# Fitting a minibinder to the helices of GrpE

How do you cover a greasy strip of protein when its edges are lined with charges? That is the problem posed by this site on GrpE from Bifidobacterium pseudolongum, where hydrophobic side chains share helices with acids and lysines. Our binder has 93 residues. Every structure and outcome here is computed: a prediction of the interface, not an assay, settles each comparison.

Here is the target: MSEFNKDDYLNDLPDADELAAGQVAPEDGAGEAQPEANNDAQSSEEQGVQRPNEEPATPEEGEEADSVDGKLTPLGQAKKEAAEYLEALQRERAEFINYRNRTKKDMERARQQGIIDVLAAELPALDDIDRIREHGGEMDESFQAVAAKIDKAFEKFGVEKFGVKGEDFDPTRHDAILHKPDPQAEKATVDTVVEAGYRIGDRVIRAARVVVASPQE

And here is our starting binder: MDVEEAARKVKEAFRRLFDGEITEEEADEEFEKIKEELMEEMREPYARAIMALLVVAYHLHFLGILEGPFNFDADDVIRQGYRFLEKRKRRGR

Folding the sequences together gives this model.
Amino acid sequence: MSEFNKDDYLNDLPDADELAAGQVAPEDGAGEAQPEANNDAQSSEEQGVQRPNEEPATPEEGEEADSVDGKLTPLGQAKKEAAEYLEALQRERAEFINYRNRTKKDMERARQQGIIDVLAAELPALDDIDRIREHGGEMDESFQAVAAKIDKAFEKFGVEKFGVKGEDFDPTRHDAILHKPDPQAEKATVDTVVEAGYRIGDRVIRAARVVVASPQE
Amino acid sequence: MDVEEAARKVKEAFRRLFDGEITEEEADEEFEKIKEELMEEMREPYARAIMALLVVAYHLHFLGILEGPFNFDADDVIRQGYRFLEKRKRRGR
């Protein structure tokens, strides 16, 4: 919650476009390396590069001294303020990169949860479709084509449909509603699929509900 | 009602839902009505499966997850429903 208030911070900066391009503006006309494209926050760029020690601190010869009698001259004061502004800008940039990285993670998690919520709402309908696909025999090609498009749409988001007759029984993915002895089974396998299972990544959204063919002892 | 008309009605109901013209409850009522009209031409298991397909397809379409167009051959779907009904009625009629 408190990190969302960084939107106010970003709005108070001198334009987000200017900030992205302005990494070059304080430089002495070396505007070639514009890292705005590189600032898309690859994690490797979050290594804190501390630049105050790399700035040339040499006084400009033939010009006003930076300090006299232990007090800053006008030039010395201006150089101090510039260094302070640079340090503040570098700190704000680091905070923005960290905020952007967290926001990207949160958006991906929200997107995945949105897909899960949609899938969960559609499960009864998907089961109705599957029931006809398995028992229809002479199902219309248009019905099958649209059903396959639906399956592929979820696959594009990483959804895996599982629970197919003949696959090995896996208690982490299958919910056996009945174990059926089968003298020909060499190991516990899925005999009948009552409801398909679905997962996204490593997260099981719903276990497949199956009848398991178990070896006879 | 044929499947092509049912598809148009389901699509229009989702358009109205996503435009805020009707509620989810009103859309569900329309889907049930469309299913009942489909059942004048086919048995309930087929009407239910067709409605499930149409509702899922257009819901995902309006969410931007599934691309259209969807080409239902309404005549083939209706024939499958009628052939199913004839098998269930027994040829003894």
């Amino acid at each position: 919650m408190s990190e969302f208030n960084k939107d106010d911070y970003l709005n108070d900066l001198p334009d987000a476009d200017e900030l992205a391009a302005g990494q070059v503006a304080p430089e002495d006309g070396a505007g070639e390396a514009q890292p705005e494209a590189n600032n898309d926050a690859q994690s490797s760029e979050e290594q804190g590069v501390q630049r105050p020690n790399e700035e040339p601190a040499t006084p400009e010869e033939g010009e006003e001294a930076d300090s006299v009698d232990g007090k800053l001259t006008p030039l010395g004061q201006a150089k101090k303020e510039a260094a302070e502004y640079l340090e503040a800008l570098q700190r704000e940039r680091a905070e923005f990169i960290n905020y952007r990285n967290r926001t990207k993670k949160d958006m991906e998690r929200a997107r995945q949860q949105g897909i899960i919520d949609v899938l969960a709402a559609e499960l009864p309908a998907l089961d109705d479709i599957d029931r006809i696909r398995e028992h229809g025999g002479e199902m219309d090609e248009s019905f099958q084509a649209v059903a396959a498009k639906i399956d592929k749409a979820f696959e594009k988001f990483g959804v895996e449909k599982f629970g197919v007759k003949g696959e090995d029984f896996d208690p982490t993915r299958h919910d056996a509603i009945l174990h059926k002895p089968d003298p020909q089974a060499e190991k516990a396998t899925v005999d009948t699929v009552v409801e398909a299972g679905y997962r996204i990544g490593d997260r099981v959204i719903r276990a497949a509900r199956v009848v398991v063919a178990s070896p006879q002892e | 009602m044929d499947v092509e008309e049912a598809a148009r009605k389901v699509k229009e109901a989702f358009r109205r839902l996503f435009d805020g013209e009707i509620t989810e409850e009103e859309a569900d009522e329309e889907f049930e009505k469309i299913k009942e009209e489909l059942m004048e031409e086919m048995r309930e298991p087929y009407a239910r499966a067709i409605m499930a397909l149409l509702v899922v397809a257009y819901h995902l379409h309006f969410l931007g997850i599934l691309e259209g167009p969807f080409n239902f051959d309404a005549d083939d779907v209706i024939r499958q429903g009628y052939r199913f009904l004839e098998k269930r009625k027994r040829r003894g009629r």

The binder's third helix lays Ala49, Ala52, Leu53, Val56 and Leu60 along the strip, and a loop and the fourth helix add further contacts. We compare each mutant with the working design, the best one so far.

## A49G

Ala49, in the binder's third helix, rests against the target's Ile132 and Phe143. Swapping in glycine leaves us with a stronger predicted binder, so we keep the edit. Gly49 only grazes the target's Asp128, Ile129 and Ile132. Losing the methyl group may let the helix settle more comfortably, but the contacts don't explain the gain.

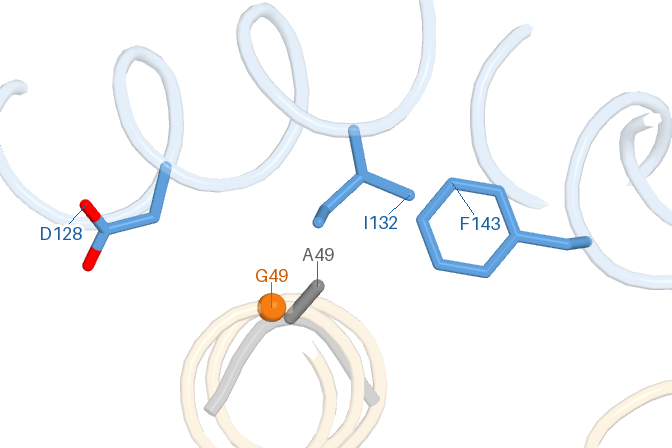
A49G beside target Asp128, Ile132 and Phe143, with the old side chain gray, the new one orange and target residues blue. Here and below, any dashes link polar atoms that lie close in one sampled model; only those that persist from model to model count as bonds in the text.

## R88Y

Binder Arg88, in the fourth helix, has no lasting contact with GrpE. Swap in tyrosine and predicted binding ends up far weaker. The mutant cannot be placed reliably on the target, and no lost contact at this position tells us why.

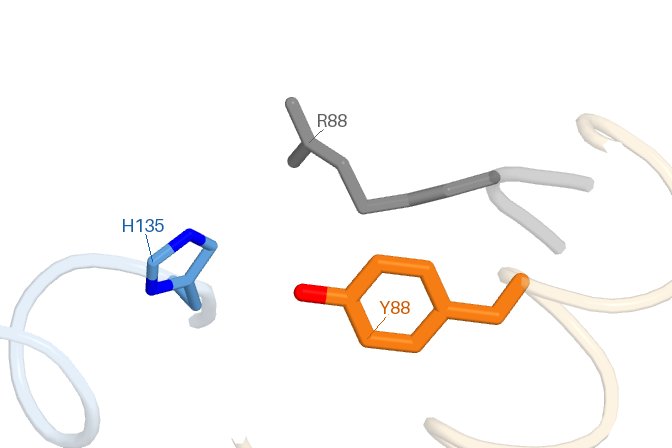
R88Y laid onto the earlier pose, near target His135.

## A52E

Back in the third helix, Ala52 nestles against the target's Ala125 and Ile129. Set against the working design, the glutamate mutant is predicted to bind far worse. Glu52 presses on the target's Asp128, the binder shifts, and its Arg48 loses its packing against that aspartate. Both added bulk and repulsion between the acids are likely costs.

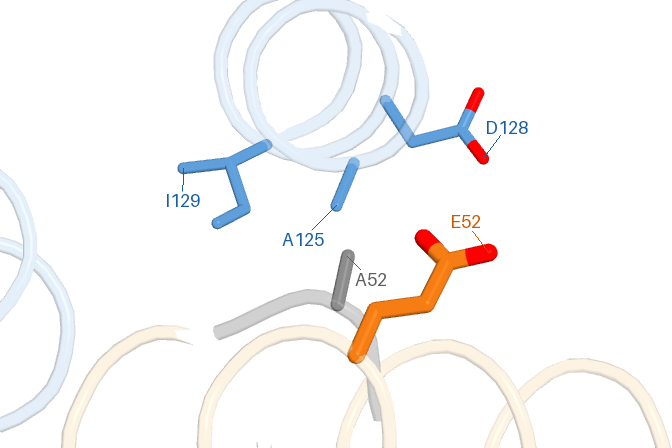
A52E with target Ala125, Asp128 and Ile129.

## P69I

Pro69, early in the binder's fourth helix, just brushes the target's Lys149. Putting isoleucine here leaves a much weaker predicted binder. Ile69 skims the target's Phe157 in a shifted pose, where binder Leu66 loses target Lys149, and binder Phe70 and Phe72 lose target Val146. Proline's rigid ring may have been positioning those neighbors.

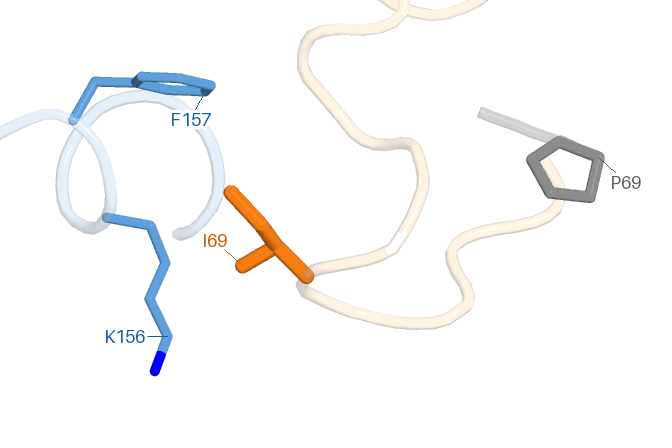
P69I near target Lys156 and Phe157, with the old binder laid onto the new pose.

## L60V

Leu60, in the third helix, reaches the target's Ile150 and Phe154. Swap in valine and the binder ends up far weaker in the prediction, with no dependable pose. Valine is shorter and branches next to the backbone, so it probably both falls short and suits the helix less well.

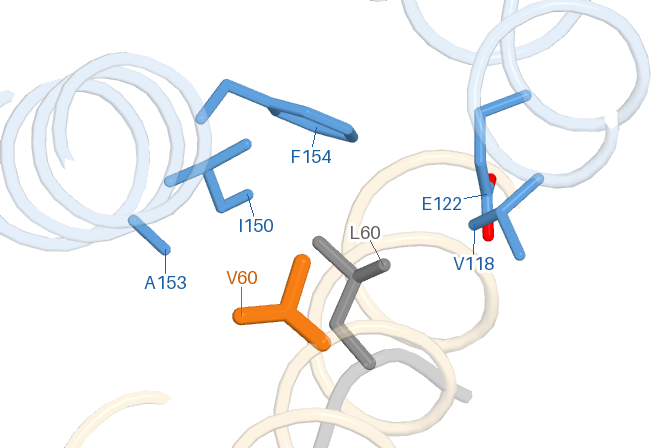
L60V among target Val118, Ile150 and Phe154.

## I65E

In the binder's loop, Ile65 leans on the target's Phe157. Compared with the working design, the glutamate mutant's computed binding is far worse. No convincing complex emerges, presumably because a carboxylate gives up water and gets little back from a phenyl ring.

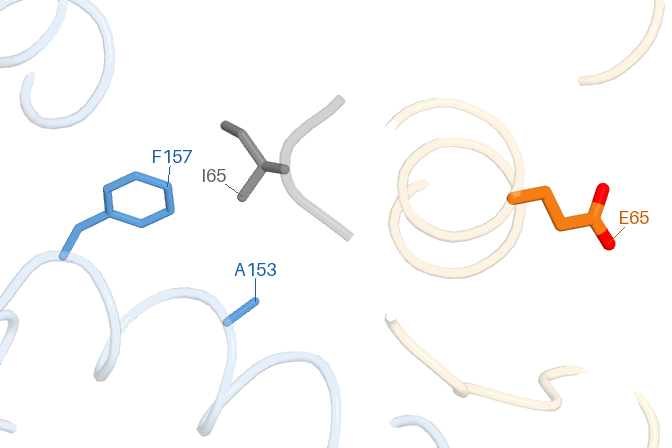
I65E laid onto the earlier pose, beside target Ala153 and Phe157.

## L60I

Now exchange binder Leu60, still against the target's Ile150 and Phe154, for its isomer. Isoleucine leaves predicted binding much weaker and the pose uncertain. Size alone cannot be the explanation. Isoleucine shares valine's early branch, which suggests that leucine's shape matters here.

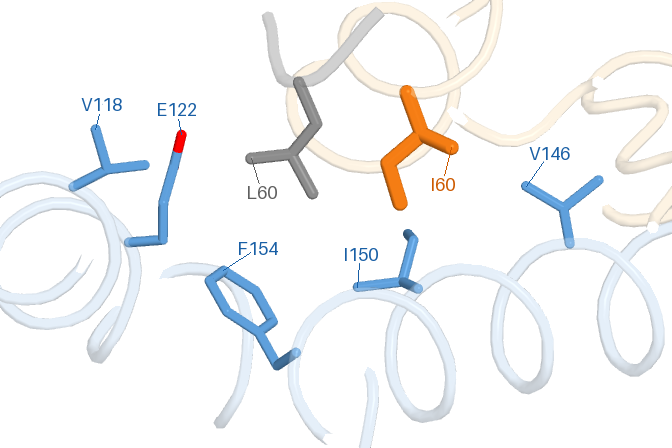
L60I laid onto the earlier pose, among target Val118, Ile150 and Phe154.

## V55R, I65F and Q80M

Here three edits come together. The binder's Val55, in the third helix, has no steady partner, and loop residue Ile65 touches target Phe157. Gln80, in the fourth helix, hydrogen-bonds to the backbone of target Glu138 and lies against Met139 and Asp140. Swap in arginine, phenylalanine and methionine, respectively, and predicted binding ends up stronger. All three carry forward.

Arg55 forms a salt bridge with target Glu122. Phe65 spreads across the target's Arg111, Gly114, Ile115 and Phe157, where the glycine plausibly leaves room for a ring. Met80 finds no regular contact. The pose shifts too: binder Val56 gains target Leu126 and Phe154, while binder Tyr46, Leu63 and Leu66 lose contacts. The salt bridge and ring are attractive explanations, but we cannot credit any one edit.

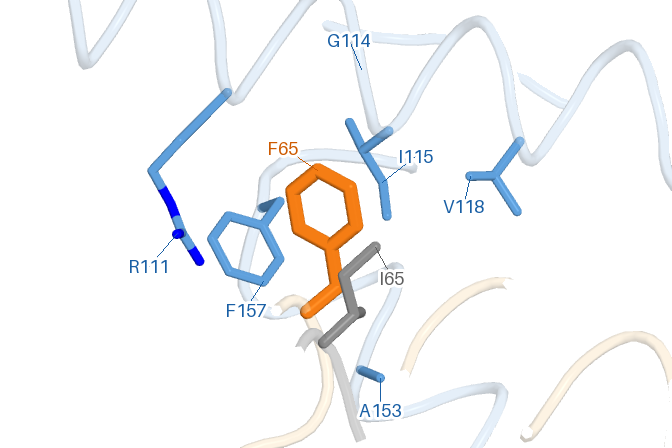
I65F with target Arg111, Gly114, Ile115 and Phe157.

## F72D

Phe72, in the fourth helix, now lies against the target's Lys149. The aspartate mutant's predicted binding is judged about equal to the working design's, so phenylalanine stays. The pose moves, and Asp72 holds on to nothing consistently. The ring seems dispensable in this setting.

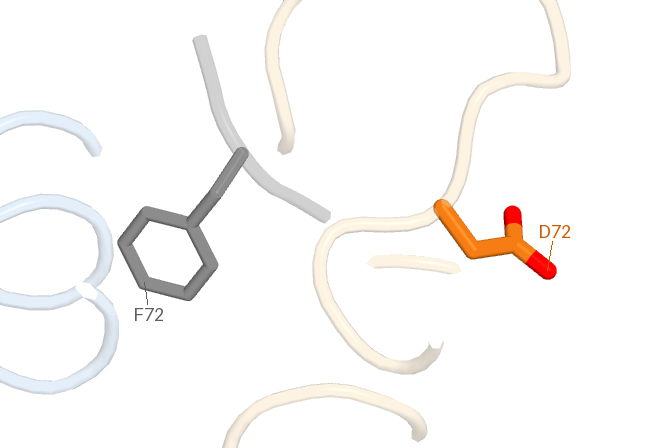
F72D with the old binder laid onto the new pose and no target residue close enough to draw.

## V56M

Val56, in the third helix, is surrounded by the target's Glu122, Leu126, Ile150 and Phe154. Swapping in methionine leaves a far weaker predicted binder with no trustworthy placement. The longer chain probably overfills a space that valine already fits.

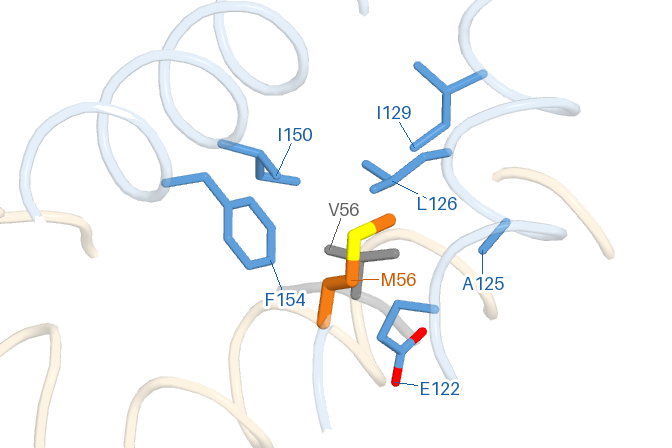
V56M among target Glu122, Leu126, Ile150 and Phe154.

## F65Y

The binder loop's Phe65 covers target Arg111, Gly114, Ile115 and Phe157. Swap in tyrosine and modelled binding ends up much the same, so we retain Phe65. Tyr65 hydrogen-bonds to the backbone of Arg111 and Ile115 and keeps most of the packing, while binder Val56 loses target Phe154. The new bonds may only repay the cost of taking the hydroxyl out of water.

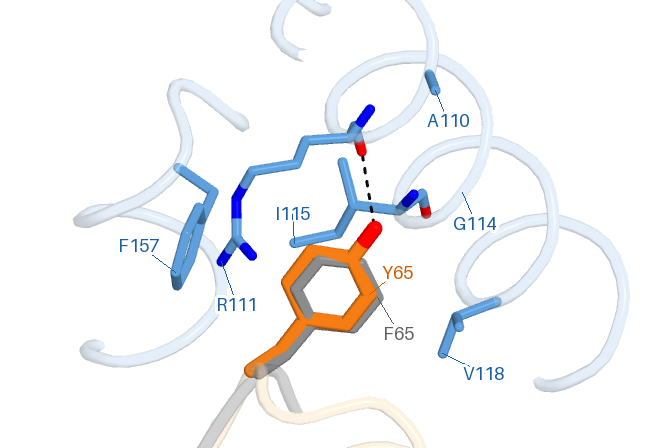
F65Y with target Arg111, Gly114, Ile115 and Phe157.

## R48M, V56L and F72R

In the third helix, Arg48 makes a salt bridge with target Asp128, and Val56 sits among target Glu122, Leu126, Ile150 and Phe154. In the fourth, Phe72 touches target Lys149. Against the working design, this triple mutant is predicted to bind far worse, and its pose is unresolved. Crowding at position 56 would echo V56M, but the lost salt bridge or an arginine near Lys149 could also be responsible.

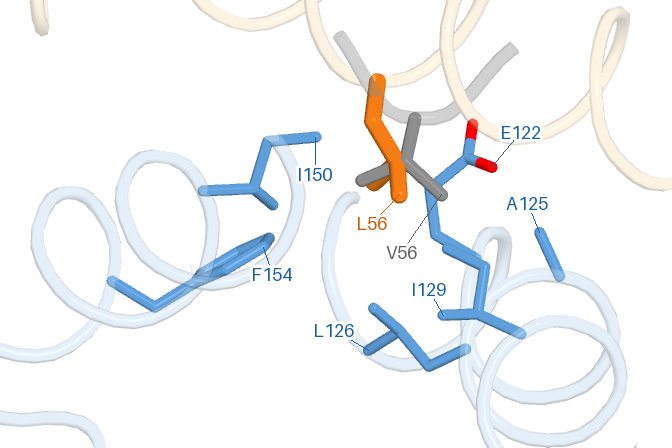
V56L among target Glu122, Leu126, Ile150 and Phe154.

## L53H

Leu53, in the third helix, tucks among the target's Ile129, Phe143, Val146, Ala147 and Ile150. Introducing histidine leaves expected binding much weaker, without a reliable pose. A polar ring would likely find no hydrogen-bond partner among these side chains.

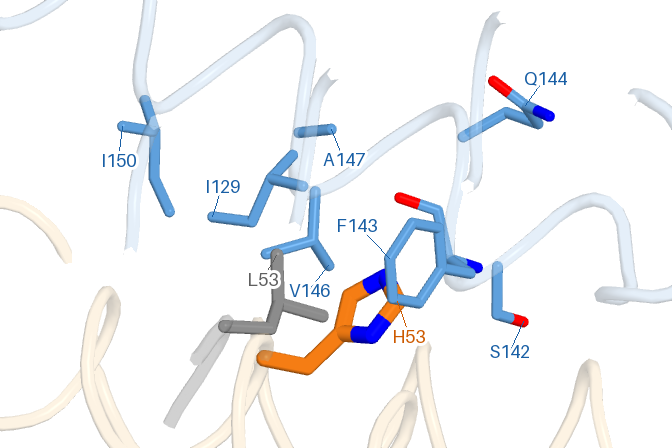
L53H laid onto the earlier pose, among target Ile129, Phe143, Val146 and Ile150.

## L53F

What about phenylalanine in place of binder Leu53, in that same hydrophobic pocket? Make the swap and predicted binding ends up far weaker, again with no settled pose. Being greasy is evidently not enough, and both rings may simply be a poor shape for the pocket.

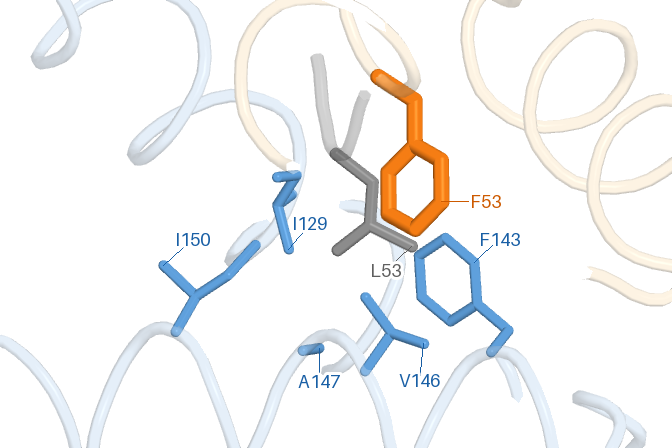
L53F among target Ile129, Phe143, Val146, Ala147 and Ile150.

## D73L

Asp73, in the fourth helix, began with a backbone hydrogen bond to target Ser142 but by now has no consistent partner. Measured against the working design in the computation, the leucine mutant is predicted to bind better, and we keep it. Leu73 lies against the target's Lys149 and Ile150. Binder Phe70 gains target Lys149 and Lys152, and binder Asp76 forms a salt bridge with Lys149. Leucine probably covers the lysine's hydrocarbon stem while Asp76 meets its charged tip.

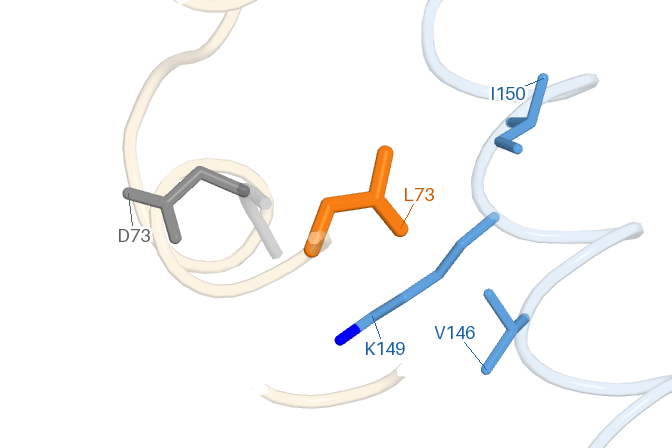
D73L with target Val146, Lys149 and Ile150.

## A49G, V55R, I65F, D73L and Q80M together

These edits make up our best design, which has a confidently modelled interface and is predicted to bind far better than the start. In this complex, binder Met80 does find partners, the target's Ser142 and Phe143.

Here is its sequence: MDVEEAARKVKEAFRRLFDGEITEEEADEEFEKIKEELMEEMREPYARGIMALLRVAYHLHFLGFLEGPFNFLADDVIRMGYRFLEKRKRRGR

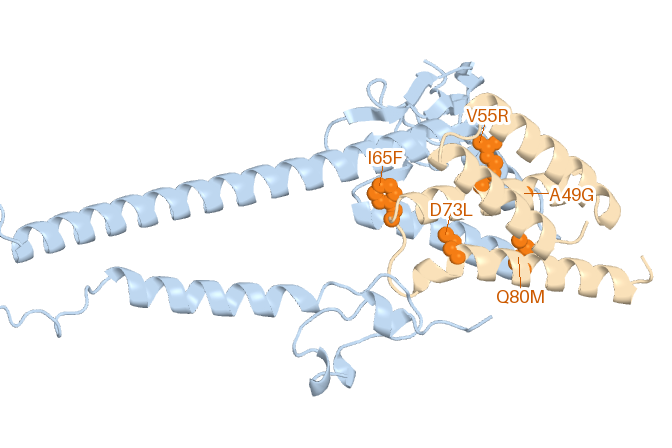
The final complex, with the target pale blue, the binder pale orange and side chains that differ from the start as orange spheres.

So what does GrpE want from a binder? The predictions favor a closely fitted third helix: small residues at 49 and 52, leucine at 53 and 60, and valine at 56. They favor proline at 69, an aromatic ring at loop position 65, and a hydrophobic side chain at 73. Around that core, the favored design pairs opposite charges, with binder Arg48, Arg55 and Asp76 meeting target Asp128, Glu122 and Lys149, respectively.

The same predictions argue against acids at 52 and 65, rings at 53, longer chains at 56 and early branching at 60. They also favor keeping Arg88 over tyrosine, so a residue without target contacts is not automatically free to change.